User: The target is a peptidase A2 domain-containing protein from the Terrabacteria group.

Target sequence: MNTVIHLSNSDLPFIEIIVYYNNKSIRLPRVLIDTGSSSTILKLDLVEEIGLTVELDDVLGTISGVGGSEFVFFKTVDAIEINDFRIENFQVDIGTMNYGINIDGIIGMDFLLRARGIIDLNELILICK

Starting nanobody, numbered sequentially rather than by an antibody scheme: EVQLVESGGGVVQPGRSLRLSCAASGFTSDYYEEHWVRQAPGKGLEWIGNIDYEGNTNYNPSLKSLVTISRDDSTNTLYLQMNSLRAEDTAIYYCAKVVFDPEDPSHDNGETYWGKGTLVTVSS

Modelled complex:
């Protein structure tokens, strides 16, 4: 499976994903590919629409990145889909993601390793096997 | 047995201030983060902010000007100071404590403990 990587004006690599949770789905068109992140993170404001909200007994955490530290909680989504490629029962972080840039989420190394992903910067495609 | 007990809730008039406490007992780790989270009637949980074992704080941007989180290490007590309270601040307030290994503070290496909550009602 191949999907097109869209570069922002700052040459950051973006893809579109679909997230499935509890018989609902949401399309996230601006998800950053970030090999510098161990975790895949989704924006709370967006995924609340399909019921991905903090609940009692959730595991809480803080992540540190270029934008500073941020509160997260962890959820297992039913699936993440990129074009025709799909990973089921995948654990993600949910965070506010107020970094001052317009992103809907981050695809991290956890997803990329599980997807056996190849980032081809010459052709600007992500290959998932 | 670990335990978190919130206190300081009750009925308060709009515009007043209130300080909530969260007493922790039974915890042995020196590496932790402590959080305040609230749930208004009929709403989901809303994160307020946290403080780590080094005293660094982070706040929900929508609440940052209204709240202050602090900790007293001698009594193992977490505090939430709320100012200029409004009717929409009516909620059950929970504390939560995450204990972790500071060499690997990723989300998969911490354990989270929740208190039972304390009710704050802001009304005339």

Advisor: Every structure and binding effect discussed here is a computed prediction, not a measurement.

User: What does N58S do in the binder's CDR2?

Advisor: Binder N58 only grazes target S69, yet the replacement is predicted to be harmful. The mutant has no reliable pose, so its contacts cannot explain the loss. The starting design remains the incumbent, the best so far.

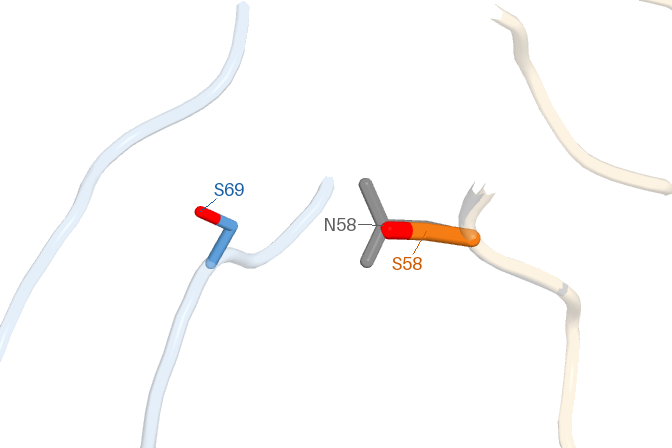
N58S is laid onto the earlier pose, with the old side chain gray, the new one orange and target S69 blue. In every panel, a dashed line is a polar contact in that particular model; the description keeps to bonds found in a majority of the models.

User: How about E33L/A96T?

Advisor: In the binder, E33 of CDR1 hydrogen-bonds to and rests against target T62, while A96 of CDR3 lightly touches target L60. The pair scores below the incumbent, and no dependable pose emerges. Leucine cannot supply glutamate's side-chain hydrogen bond, and threonine needs more room than alanine, so either replacement could be responsible.

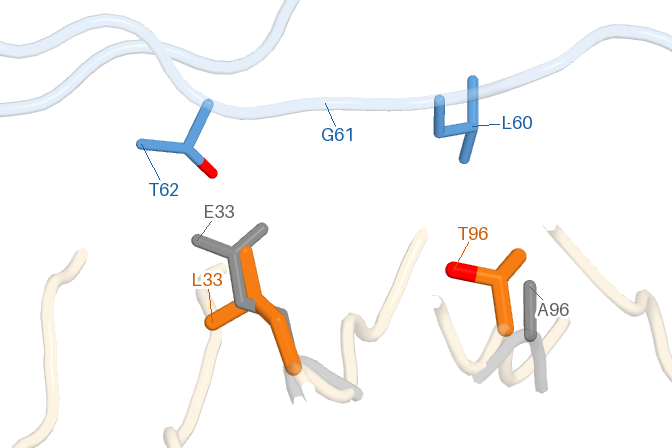
E33L/A96T is shown with target L60, G61 and T62.

User: What happens with G110F in CDR3?

Advisor: Binder G110 makes only marginal contact with target V59. The replacement is predicted to be neutral. Phenylalanine lies against target G61 and F74, but the extra packing apparently brings no net benefit, and the incumbent stays.

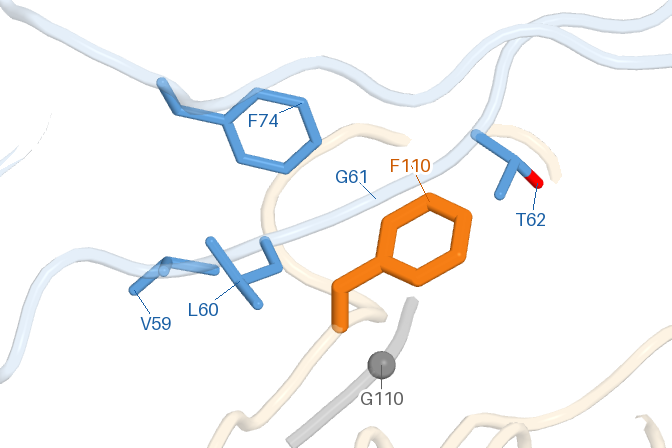
G110F appears beside target V59, L60, G61, T62 and F74.

User: And T112I, further along that loop?

Advisor: Binder T112 sits against target L60 and hydrogen-bonds to its backbone. The predicted effect is negative, and the mutant cannot be placed with confidence. Isoleucine keeps threonine's branching but is larger and lacks the hydroxyl, which may cost this design its one polar link to that part of the backbone.

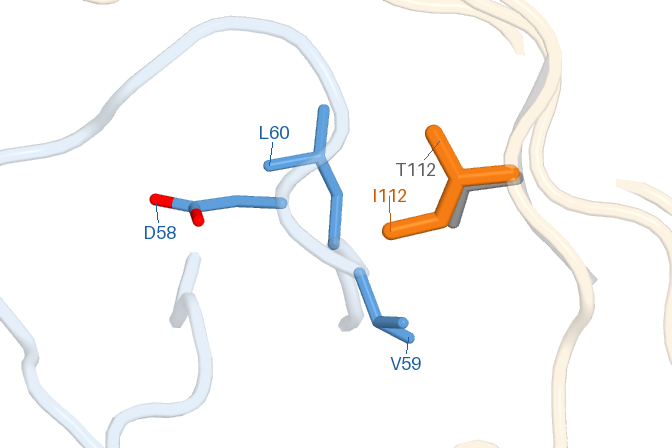
T112I is laid onto the earlier pose near target D58, V59 and L60.

User: What does T112L give?

Advisor: It replaces the same threonine, with its packing and backbone hydrogen bond at target L60. This mutant is predicted to destabilize the complex, again with no trustworthy pose. Two differently branched hydrocarbons both fare poorly, which suggests that added bulk or lost polarity matters more than exact shape.

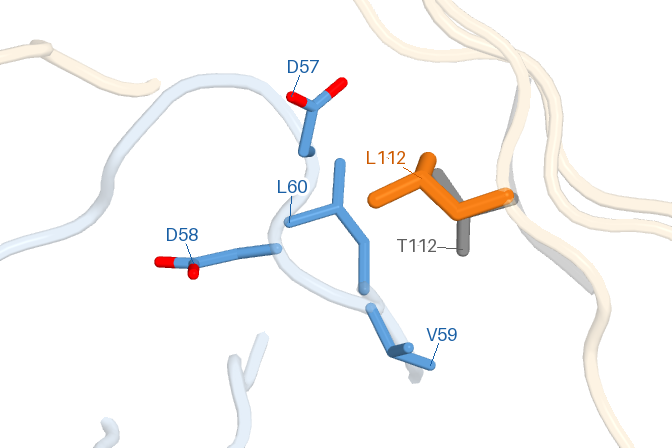
T112L is laid onto the earlier pose beside target D57 through L60.

User: How does P105E/G110A compare?

Advisor: Both sit in CDR3, where binder P105 has no persistent target contact and G110 just brushes target V59. The pair is predicted to be harmless, without displacing the incumbent. Glutamate finds no steady partner and alanine keeps the same faint contact, so the target probably sees little difference.

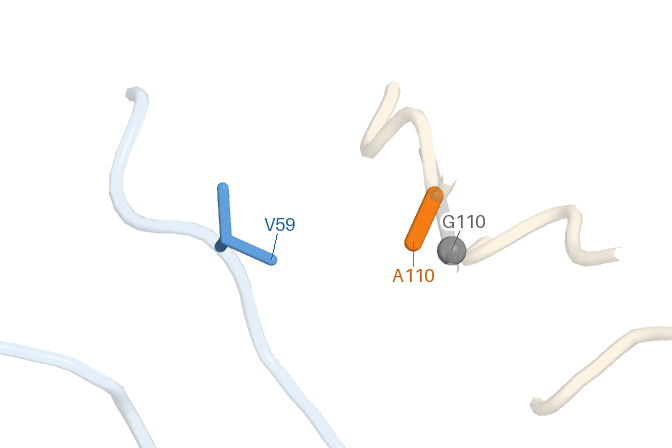
G110A is shown next to target V59.

User: What about V98T?

Advisor: Binder V98, in CDR3, rests against target L60. The replacement is predicted to be strongly beneficial, and this mutant becomes the incumbent. T98 hydrogen-bonds to the backbone of target L60. Elsewhere, binder E33 gains packing against target G61, while binder T112 loses its packing against target L60. Threonine is nearly the same shape as valine, so the likely advantage is a hydroxyl that satisfies the target strand's backbone without needing more space.

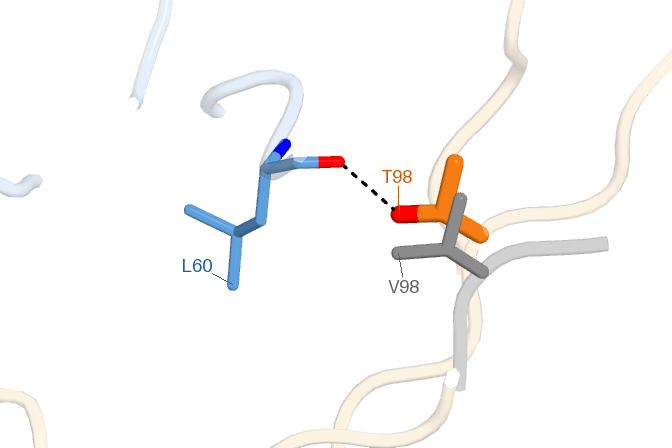
V98T is shown with target L60.

User: With T98 in place, what does D108W do?

Advisor: Binder D108, also in CDR3, leans on target F74 in the incumbent. The mutant scores about level with it. Tryptophan contacts target F74 and Q91, but binder E33 no longer packs against target G61. The gain and loss may offset each other, and D108 is retained.

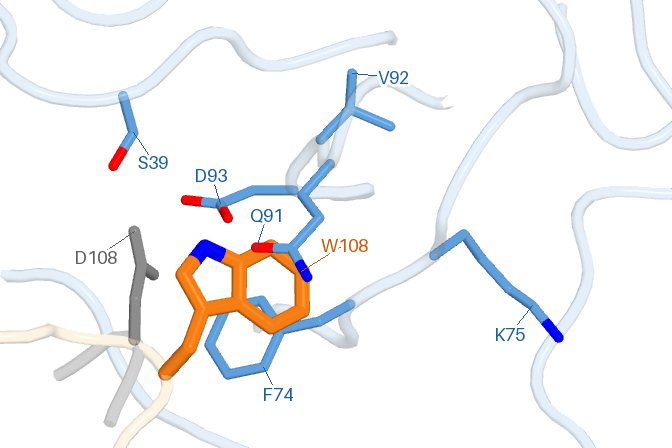
D108W appears among target S39, F74, K75, Q91, V92 and D93.

User: What comes of H35M/N58L?

Advisor: Binder H35, in CDR1, lies against both target L60 and F71, while binder N58 skims target T62 and S69. Together the replacements are predicted to be deleterious, and the incumbent stands. M35 keeps contact with target L60 but loses F71, and L58 packs against target S69 and E70. Losing the contact between the histidine and phenylalanine rings is a plausible cost, though this pair alone cannot assign blame.

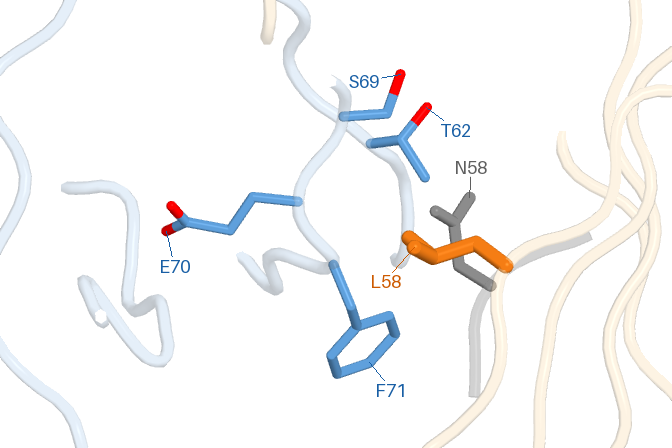
N58L is shown with target T62, S69, E70 and F71.

User: How does H107R/G110R fare in CDR3?

Advisor: In the incumbent, binder H107 only grazes target T62 and F74, and binder G110 scarcely reaches target V59. The pair is predicted to stabilize the complex, and both arginines join T98 in the new incumbent.

R107 forms salt bridges with target D93 and D110, hydrogen-bonds to the backbones of target T40 and Q91, and lies along target F74, Q91 and V92. Binder R110 also meets target F74, while binder D108 loses that contact. Arginine's long stem and positive tip seem suited to a patch with both nonpolar and acidic groups. The contacts point toward R107, but neither replacement is tested alone.

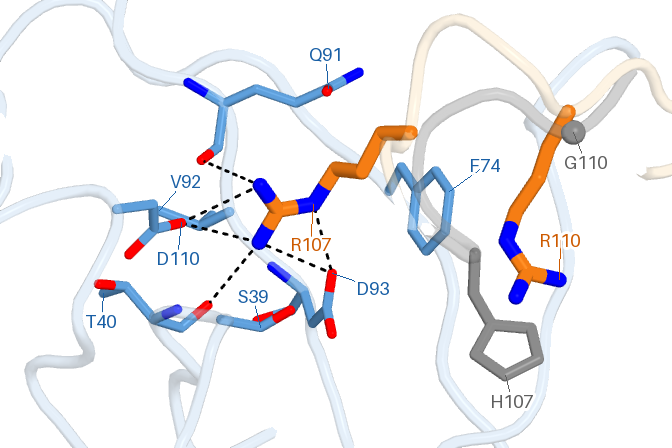
H107R/G110R is shown with target S39, T40, F74, Q91, V92, D93 and D110, with the old binder laid onto the new pose.

User: What is the effect of A96V?

Advisor: Binder A96 makes slight contact with target L60. The mutant scores below the incumbent. Valine packs against target L60, and binder framework residue W114 gains contact with target E55, so the contacts alone do not explain the decline. A larger residue at the base of CDR3 may crowd its neighbours.

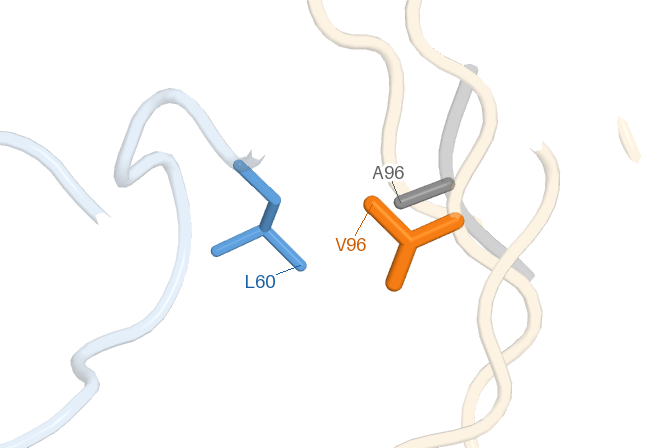
A96V appears beside target L60.

User: And R110Y?

Advisor: Binder R110 rests on target F74. Tyrosine is predicted to be neutral here, so arginine stays. Y110 also lies against target F74, while binder R107 loses its contact with target V92. A positive charge at binder position 110 therefore seems dispensable, consistent with R107 being the more important arginine.

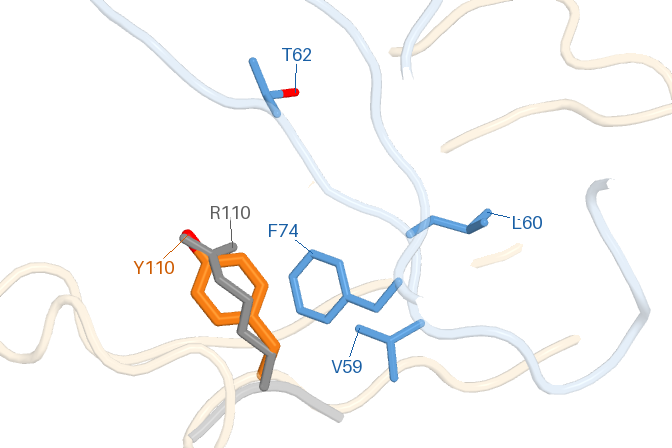
R110Y is shown with target V59, L60, T62 and F74.

User: What does T98I do?

Advisor: Binder T98 hydrogen-bonds to the backbone of target L60. The predicted effect is strongly negative. Isoleucine packs against that leucine without the bond. Binder E33 also loses its packing against target G61 and its bond to the T62 backbone, and binder N50 of CDR2 loses its bond to target T62. As with valine, the missing hydroxyl is the likely problem, and the extra bulk may disturb neighbouring contacts.

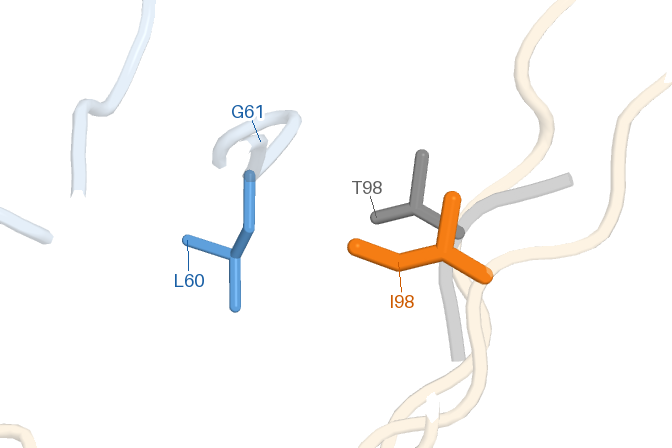
T98I appears with target L60 and G61.

User: How about N58D/T112P?

Advisor: Binder N58 lightly touches target T62 and S69, and binder T112 hydrogen-bonds to the backbone of target L60. The pair is predicted to be harmless but no improvement, and it is not carried forward. The new aspartate hydrogen-bonds to target S69, while proline gives up the backbone bond and rests against target V59. Binder H35 gains contact with target G61, and binder N50 loses its bond to target T62. The replacements may compensate for each other, or the bond from T112 may matter less once T98 is present.

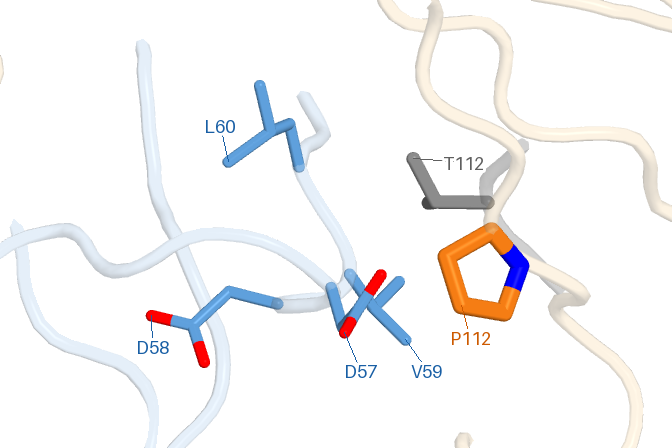
T112P is shown beside target D57, D58, V59 and L60.

User: What happens with H35I/T98M?

Advisor: Binder H35 contacts target L60 and F71, and binder T98 bonds to the L60 backbone. This mutant scores far below the incumbent. I35 retains both packing partners, but M98 loses the hydrogen bond and lies against target G61. Binder E33 and N50 lose the same contacts as in T98I. New packing, of binder W47 against target T96 and binder T112 against target L60, apparently cannot compensate. The resemblance to T98I implicates position 98, although H35I may contribute.

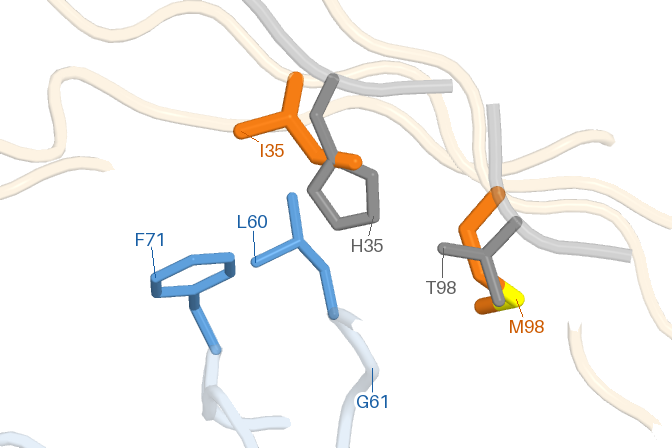
H35I/T98M is shown with target L60, G61 and F71.

User: What does N58L do by itself?

Advisor: Binder N58 still only skims target T62 and S69. The replacement is predicted to be helpful, and the mutant becomes the incumbent. Leucine settles against target S69, E70 and F71, probably covering this strand better than the polar side chains do. That makes H35M the likelier liability in H35M/N58L, although that mutant also lacks the two arginines.

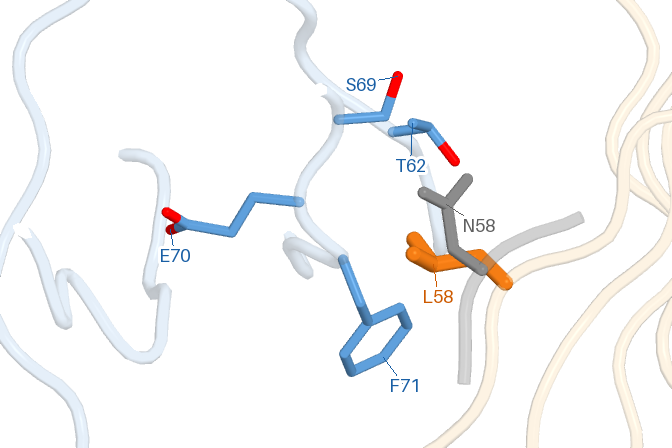
N58L appears alongside target T62, S69, E70 and F71.

User: And A96L on that background?

Advisor: Binder A96 just reaches target L60. Leucine is predicted to be deleterious, so alanine stays. L96 packs against target L60, while binder W114 loses that contact and gains one with target E55. As with valine, added bulk seems to shift the tryptophan, suggesting there is little spare room here.

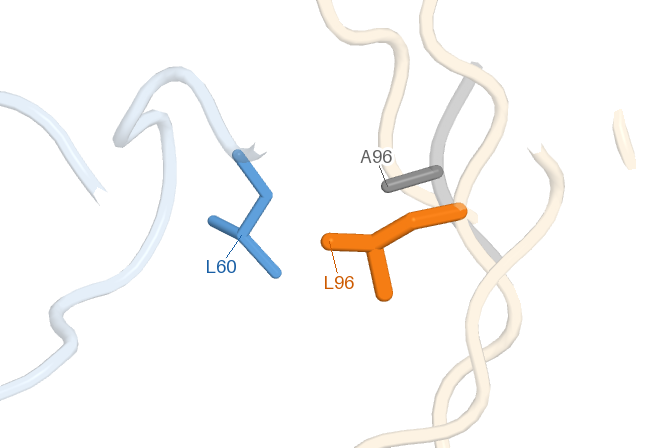
A96L is shown next to target L60.

User: Which design ranks highest overall?

Advisor: The N58L/V98T/H107R/G110R mutant does. It scores far above the start, and its interface is predicted with confidence.

Its sequence: EVQLVESGGGVVQPGRSLRLSCAASGFTSDYYEEHWVRQAPGKGLEWIGNIDYEGNTLYNPSLKSLVTISRDDSTNTLYLQMNSLRAEDTAIYYCAKTVFDPEDPSRDNRETYWGKGTLVTVSS

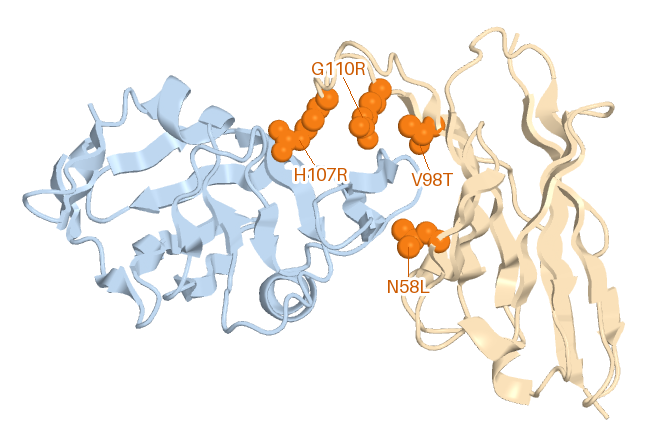
The whole final complex shows the target in pale blue, the binder in pale orange and the side chains of N58L/V98T/H107R/G110R as orange spheres.

User: What does this target want from a binder?

Advisor: The predictions favor hydrogen bonds to the target strand from L60 to T62. The clearest preference is threonine at binder position 98, small and able to bond to the backbone, supported by binder E33, N50 and T112.

Around those bonds, they favor nonpolar and aromatic packing. Binder H35 spans target L60 and F71, binder W47 meets F71, and leucine at binder position 58 covers target S69 to F71. Binder framework residues L45, Y94 and W114 gather around target L56, though no mutant tests them. Arginine at binder position 107 appears to suit target D93 and D110, while binder positions 105, 108 and 110 tolerate the alternatives tried.

The predictions argue against hydrophobic side chains at binder position 98, anything larger than alanine at 96, serine at 58, and isoleucine or leucine at 112. Replacing binder E33 or H35 also looks risky, though that evidence comes only from paired replacements. Extra packing appears useful only where there is room for it and the hydrogen bonds to the target strand survive.